Student: A terminal arginine stands out at this site on the target, an acylphosphatase from Roseobacteraceae. The target sequence is MTRPIATEARIRGRVQGVAFRAWTQAQAEKQELRGWVTNNPDGSVSALFVGPKAIVDDMVAQLWGGPGAAVVEDVAAREVDIPAELPEVFMILR

The starting antibody Fv, with each chain numbered sequentially, is VH: EVQLVQSGAELKKPGESLKISCKASGYRSSFYIIVWVRQMPGEGLEWMGSIDVYNLITRYSLSFEGRVTFSVDKSTTTAYLQWSSLKVSDSAIYYCARQSADPNVPNEDIPWGQGTLVTVSS VL: DIVMTQSPSSLSASVGDRVTITCRASQSIGNYLNWYQQKPGKAPKVLIYAASNLQSGIPSRFSGSGSGSHFTLTISSLQPEDFATYYCQEDYEDPVWTFGQGTKVEIK

Predicted complex (target, then binder):
Amino acid sequence: MTRPIATEARIRGRVQGVAFRAWTQAQAEKQELRGWVTNNPDGSVSALFVGPKAIVDDMVAQLWGGPGAAVVEDVAAREVDIPAELPEVFMILR
Amino acid sequence: EVQLVQSGAELKKPGESLKISCKASGYRSSFYIIVWVRQMPGEGLEWMGSIDVYNLITRYSLSFEGRVTFSVDKSTTTAYLQWSSLKVSDSAIYYCARQSADPNVPNEDIPWGQGTLVTVSS
Amino acid sequence: DIVMTQSPSSLSASVGDRVTITCRASQSIGNYLNWYQQKPGKAPKVLIYAASNLQSGIPSRFSGSGSGSHFTLTISSLQPEDFATYYCQEDYEDPVWTFGQGTKVEIK
């Protein structure tokens, strides 16, 4: 049984107002990941994914595609400590 | 029962700094936003901006950007509104309100603090 | 930016009157509109959320209607405790809130 990891990602491009957060939530739920996704004031999207390493890495790779209206120009990801407080299911944050 | 308790009234002079507080209690979720609202004497309600207490993302109305700072002490579940240099035109009542961080949760139950009266006069 | 315009800015009414307040948005906002009551010296209180849903604990004489860009708050039979200022507020541009200018309801 693989210990979970946490990866924080920042997604840049035309990624707000295109259902990116809803798409991310749907994919993460399908893969049973925990974490969150939010819109940043600068127009980028940030997300945290917590789960098995292989599944988290696959989720991060999927971010490059996004929903159909999105234009993803960059995905910057880094492994972080698993937060002390984490949503029970994958959550959109305003 | 969710409550927001704000710090007491302030009487200040122009140029002084001020930090007022909004303490949240009774809520189990860590995923909420504190919204700040100004009400100038005899006037309506004005959204100043917000801070997400979990990820610390702040958003400021254009009218307030550069004029105020929002912050949170997670250990005490207390949000703060701060001025570095008060003006007479900052005299107003300042409210905090709590909004769910989840946009899929309706804004049906938004508790408000009781307000903090700030009076700035020379 | 969304502009919220209330009508009237103030009104005088007697206990038992039917009171109607309107709120117009500068663009369609769906049902993302809330109604607040504020009494002097008190924090605002939510009456109606999502245009037409009565908040728990609010008397049924309050009702909201409308969608898109035109909304109405109705008080079917005004009571003494209803003399207050009423605000509409949009939360369509999440997380930004925009308030109408308010409608003061005074005793005649």

What surrounds that arginine?

Tutor: Target Arg94 meets both the heavy and light CDR3 loops. Heavy CDR1 lies against target Glu85 and nearby hydrophobic residues, while heavy CDR2 reaches Trp36, Asn39 and Pro41. Every structure and outcome here is computed, not measured. Each candidate is compared with the template, the best design so far.

Student: Can heavy A101Y be regarded as beneficial for engaging the target?

Tutor: No, it is predicted to be detrimental. Heavy Ala101 makes a backbone-to-backbone hydrogen bond with target Arg94. Tyrosine yields no reliable pose, perhaps because its ring cannot fit where the main chains meet.

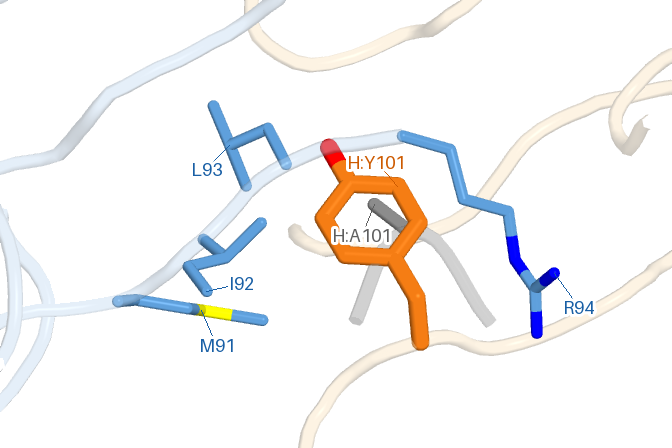
Heavy A101Y, overlaid on the template's pose near target Met91 to Arg94, with the old side chain gray, the new one orange and target residues blue. These views use one predicted model apiece and draw its polar contacts as dashes; only those that persist from model to model count as bonds in the text.

Student: True or false: relative to the template, heavy R59G would favor binding.

Tutor: False; it is predicted to disfavor binding strongly. Heavy Arg59 hydrogen-bonds to the backbone of target Asn39 and Arg94 and rests against Pro41. Glycine has no side chain to do either job, and the complex becomes uncertain.

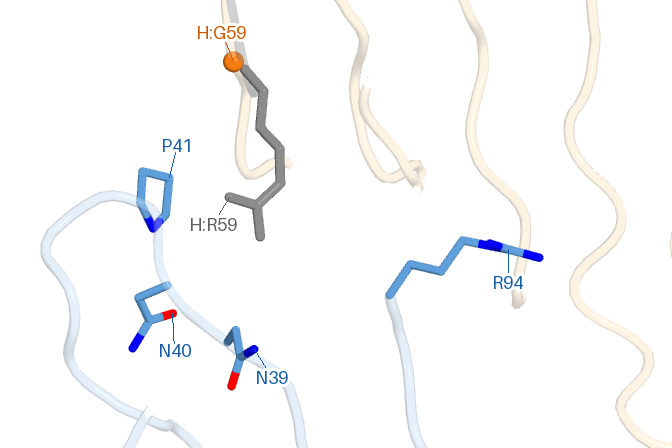
Heavy R59G, overlaid on the template's pose near target Asn39, Pro41 and Arg94.

Student: How does heavy D102N look for binding?

Tutor: Promising: predicted binding improves, and this becomes the template. Both residues lie against target Met91, which may prefer a neutral neighbor. Elsewhere, heavy Ser30 and Phe31 gain contacts with target Glu85, while heavy Val105 and Asn107 lose hydrogen bonds to Arg94.

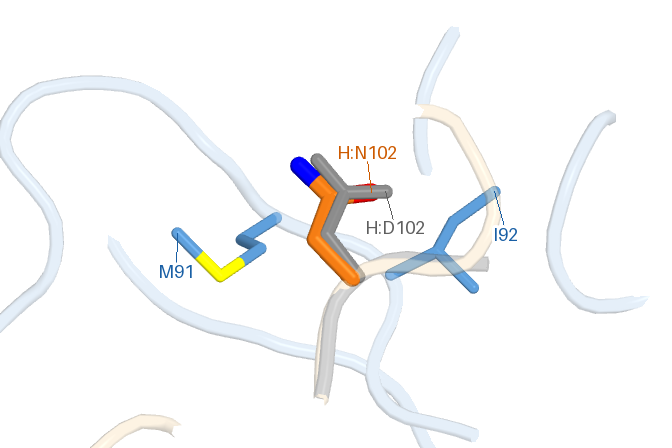
Heavy D102N beside target Met91 and Ile92.

Student: Is heavy Y54F beneficial?

Tutor: No, it is computed to be highly detrimental. Heavy Tyr54 packs against target Trp36 and Leu93 and hydrogen-bonds to Trp36 and the Glu85 backbone. Phenylalanine lacks only the hydroxyl, yet gives no dependable pose, suggesting that those bonds matter greatly.

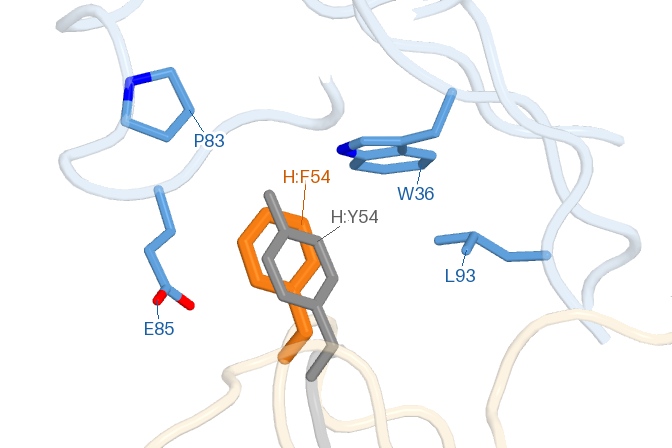
Heavy Y54F among target Trp36, Pro83, Glu85 and Leu93.

Student: True or false: heavy S30R would favor binding.

Tutor: False; predicted binding is much worse. Heavy Ser30 hydrogen-bonds to target Glu85 through both backbone and side chain. Arginine offers a complementary charge, but no convincing pose emerges. Its long, flexible chain may be unable to reproduce that close pairing.

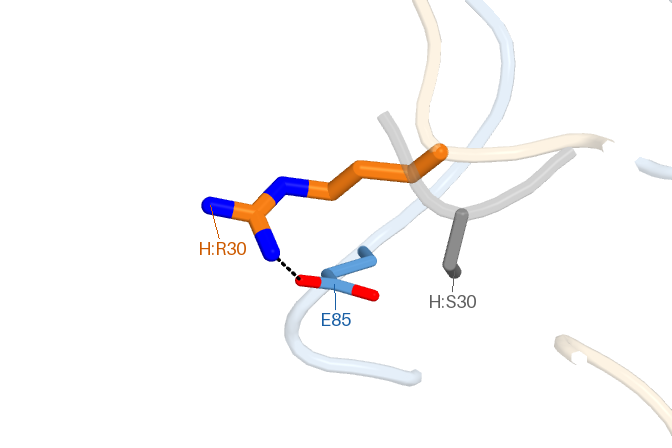
Heavy S30R beside target Glu85.

Student: How does heavy N102L look?

Tutor: Poor; modelled binding deteriorates. Leucine lies against target Met91 just as asparagine does, so the contacts don't explain the loss. A hydrophobic neighbor apparently does not guarantee that a hydrophobic side chain will help.

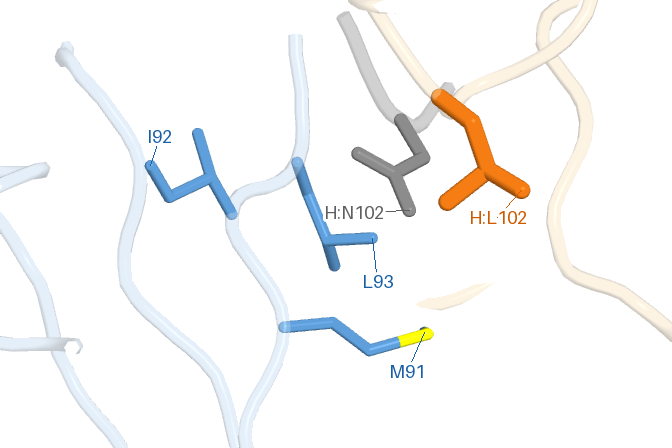
Heavy N102L beside target Met91, Ile92 and Leu93.

Student: Can heavy S100I be regarded as beneficial?

Tutor: Yes, it is predicted to be beneficial, and it joins Asn102 in the template. Serine and isoleucine make the same backbone hydrogen bond to target Arg94. The branched side chain might steady the loop, but no new contact accounts for the gain.

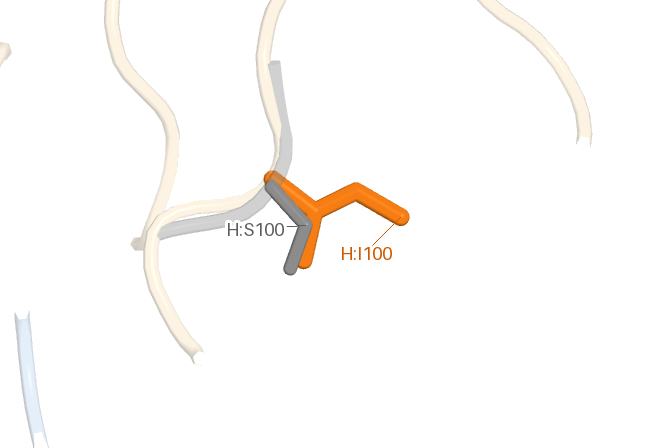
Heavy S100I, with no target residue close enough to be drawn.

Student: True or false: heavy F31M would favor binding.

Tutor: False; it is expected to disfavor binding sharply. Heavy Phe31 covers target Glu85, Leu86, Pro87 and Met91, whereas methionine reaches only the latter two. Heavy Ser29 gains a hydrogen bond to Glu85 and heavy Pro103 meets Leu93, but these seem a poor exchange for the broad ring.

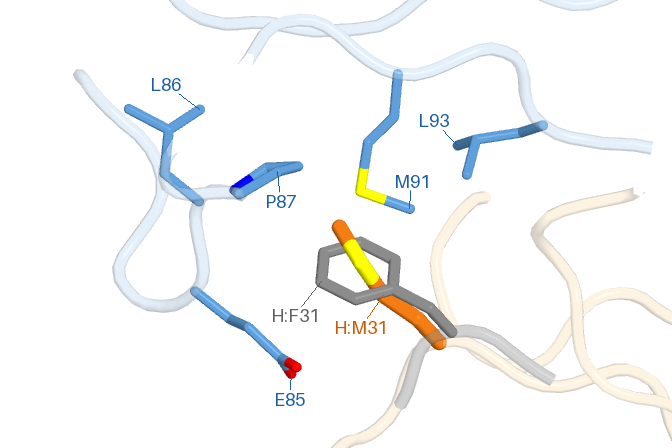
Heavy F31M against target Glu85, Leu86, Pro87, Met91 and Leu93.

Student: How does heavy S29R look?

Tutor: Very poor; predicted binding falls steeply. Heavy Ser29 only grazes target Glu85, yet arginine leaves the pose unresolved. So faint a contact does not explain that, though the bulk could disturb heavy CDR1.

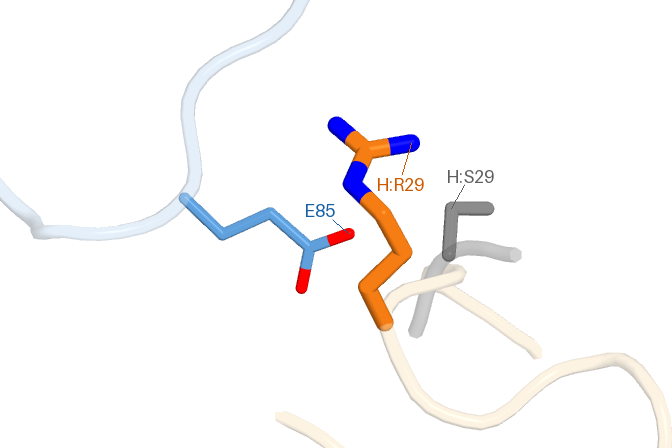
Heavy S29R, overlaid on the template's pose near target Glu85.

Student: Is heavy N104M beneficial?

Tutor: No, it is modelled as very detrimental. Heavy Asn104 brushes target Gln25 and Ile92. Methionine brushes only Ile92, while heavy Pro103 picks up Leu93. These small shifts hardly explain the drop, although asparagine may suit the loop's shape or the polar Gln25 better.

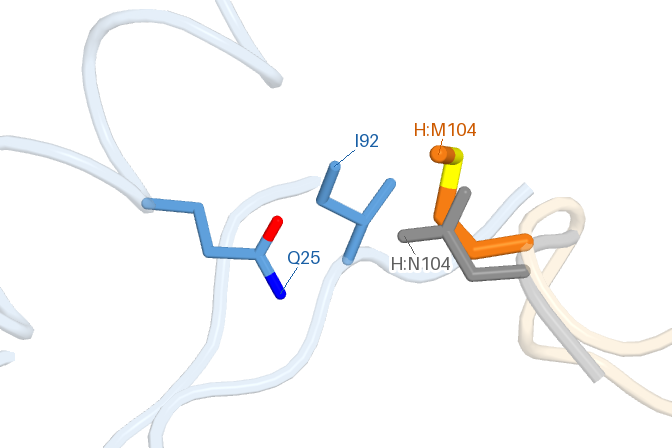
Heavy N104M near target Gln25 and Ile92.

Student: True or false: on the present template, heavy R59G would favor binding.

Tutor: False; predicted binding again suffers badly. Here heavy Arg59 no longer bonds to target Arg94, but still holds the Asn39 backbone and lies against Pro41. Glycine gives no trustworthy pose, suggesting that this grip matters in its own right.

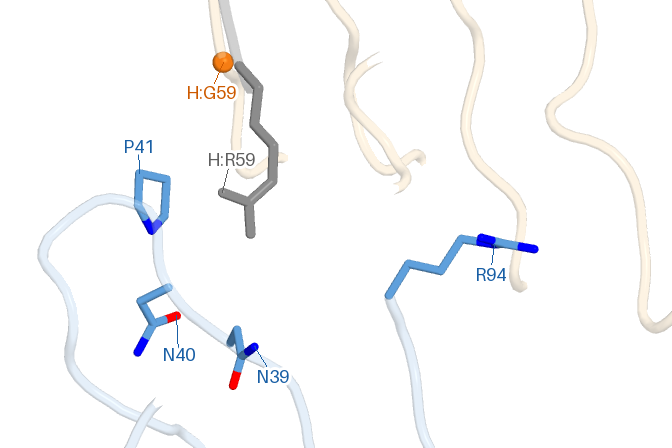
Heavy R59G, overlaid on this template's pose near target Asn39, Pro41 and Arg94.

Student: How does heavy P103L look?

Tutor: Promising: computed binding improves, and the template takes on Leu103. Leucine keeps proline's packing against target Ile92 and Arg94 and adds a backbone-to-backbone hydrogen bond with Ile92. Proline has no amide hydrogen to donate, so supplying one plausibly helps. Heavy Asn104 also gains a hydrogen bond to target Gln25, and light Pro95 settles against Arg94.

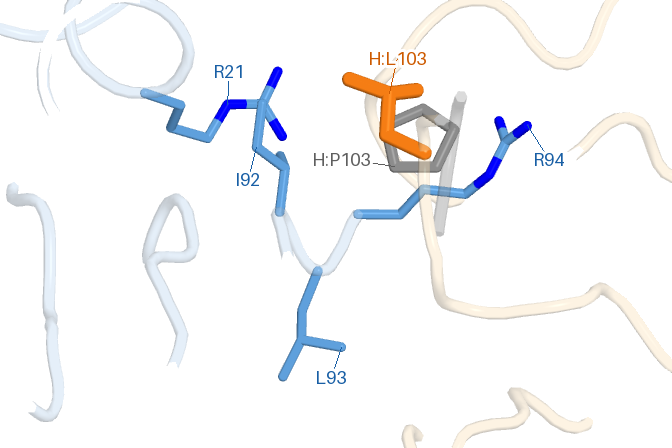
Heavy P103L among target Arg21, Ile92, Leu93 and Arg94.

Student: Can heavy S30D be regarded as beneficial?

Tutor: No, the prediction is strongly detrimental. Aspartate still touches target Glu85, but loses serine's hydrogen bonds and brings two negative charges together, which probably repel. Light Asp94 also loses its hydrogen bond to target Asn39.

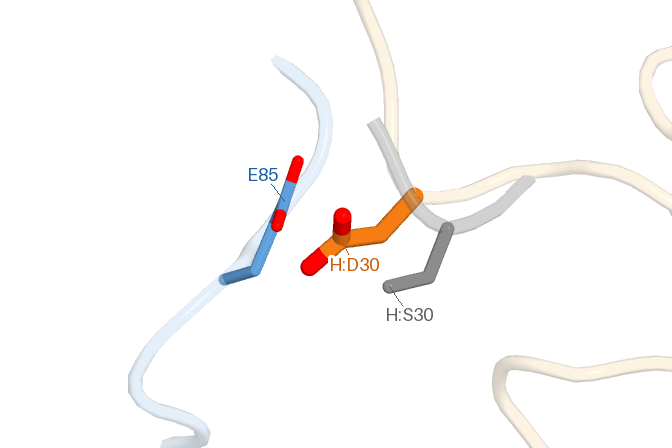
Heavy S30D beside target Glu85.

Student: True or false: light D91Y would favor binding.

Tutor: False; it is predicted to disfavor binding. The backbone of light Asp91 hydrogen-bonds to target Arg94, while tyrosine makes no lasting contact. Light Glu93 loses its salt bridge to target Arg21, light Asp94 its bond to Asn39, and light Pro95 its packing on Arg94. Target Arg94 gains a salt bridge with light Asp94 and a bond to the heavy Val105 backbone, but this rearrangement seems not to compensate.

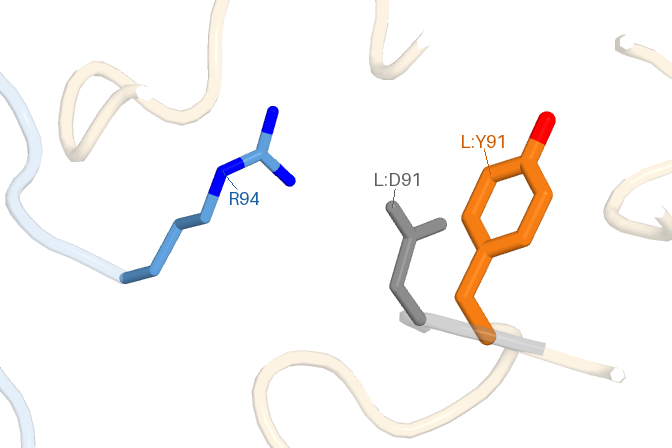
Light D91Y near target Arg94.

Student: How does heavy Y54E look?

Tutor: Very poor; expected binding deteriorates markedly, with no credible pose. Glutamate removes the ring lying against target Trp36, Glu85 and Leu93, and would put negative charge near Glu85. Together with Y54F, this suggests that the position needs ring and hydroxyl together.

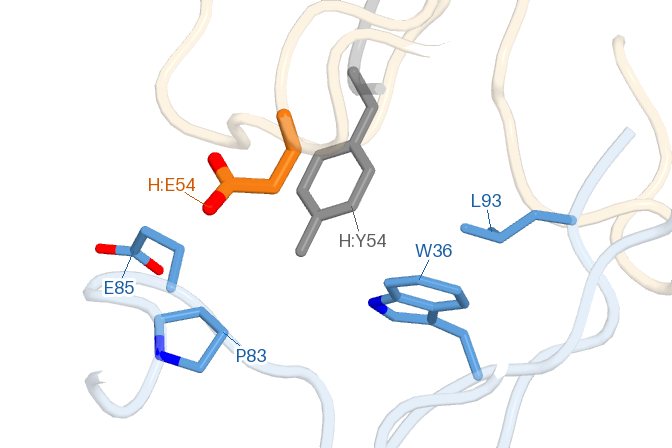
Heavy Y54E among target Trp36, Pro83, Glu85 and Leu93.

Student: Is heavy A101P beneficial?

Tutor: No, it is predicted to be severely detrimental, and the pose is uncertain. Proline restricts the main chain and removes its amide hydrogen, either of which could break alanine's backbone bond with target Arg94.

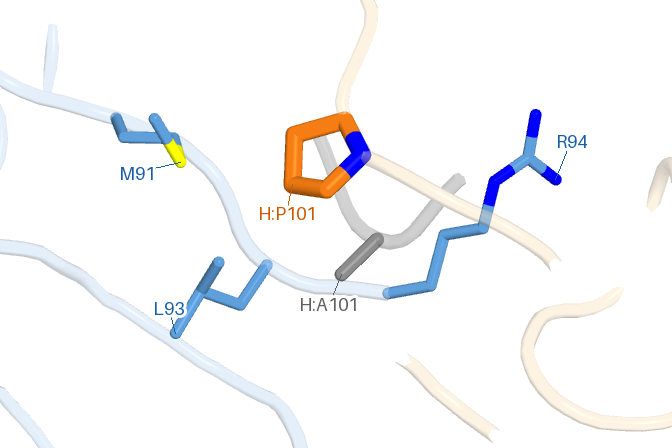
Heavy A101P, overlaid on the template's pose near target Met91, Leu93 and Arg94.

Student: True or false: heavy S30H would favor binding.

Tutor: False; predicted binding is essentially unaffected, so the template keeps serine. Histidine preserves both the backbone and side-chain hydrogen bonds to target Glu85 and adds some packing. Given the arginine and aspartate results, keeping those bonds seems more important than staying small.

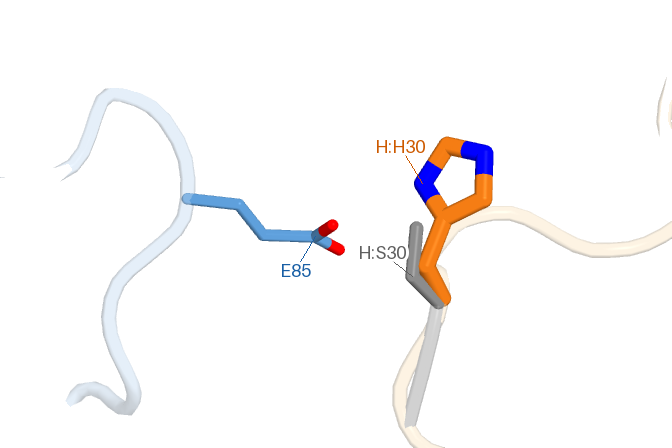
Heavy S30H beside target Glu85.

Student: Which design comes out best overall?

Tutor: The one carrying heavy D102N, S100I and P103L, all in CDR3. It has a confidently modelled interface and is predicted to bind far better than the start. Its sequence is VH: EVQLVQSGAELKKPGESLKISCKASGYRSSFYIIVWVRQMPGEGLEWMGSIDVYNLITRYSLSFEGRVTFSVDKSTTTAYLQWSSLKVSDSAIYYCARQIANLNVPNEDIPWGQGTLVTVSS VL: DIVMTQSPSSLSASVGDRVTITCRASQSIGNYLNWYQQKPGKAPKVLIYAASNLQSGIPSRFSGSGSGSHFTLTISSLQPEDFATYYCQEDYEDPVWTFGQGTKVEIK

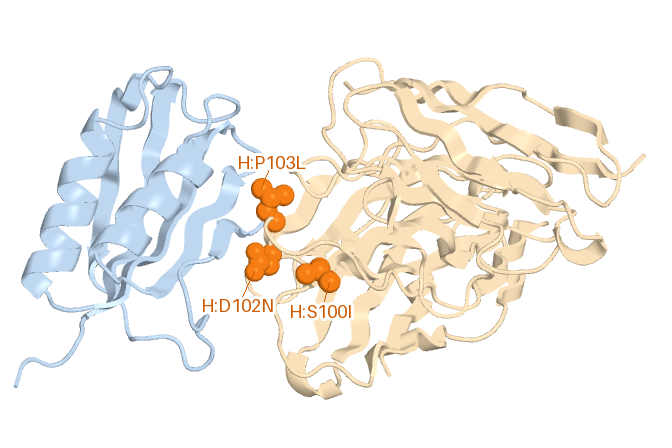
The whole final complex, with the target pale blue, the binder pale orange and the side chains that differ from the start as orange spheres.

Student: What does this target want from a binder?

Tutor: The predictions favor backbone pairing with its tail: a small alanine at heavy 101 bonding to target Arg94, and leucine at heavy 103 bonding to Ile92. Nearby, they prefer isoleucine at heavy 100 and asparagine at heavy 102 and 104. Aspartate at light 91 goes with an arrangement in which light CDR3 reaches target Arg21, Asn39 and Arg94.

Beyond the tail, they favor a hydrogen-bonding serine or histidine at heavy 30 for target Glu85, and phenylalanine at heavy 31 across Leu86, Pro87 and Met91. Heavy 54 is best as tyrosine against target Trp36, and heavy 59 as arginine against Asn39 and Pro41.

They count against acidic side chains near target Glu85, arginine at heavy 29 or 30, and proline or a bulky ring at heavy 101. They also discourage trimming heavy 54 or 59, or trading the asparagines at heavy 102 and 104 for hydrophobic side chains.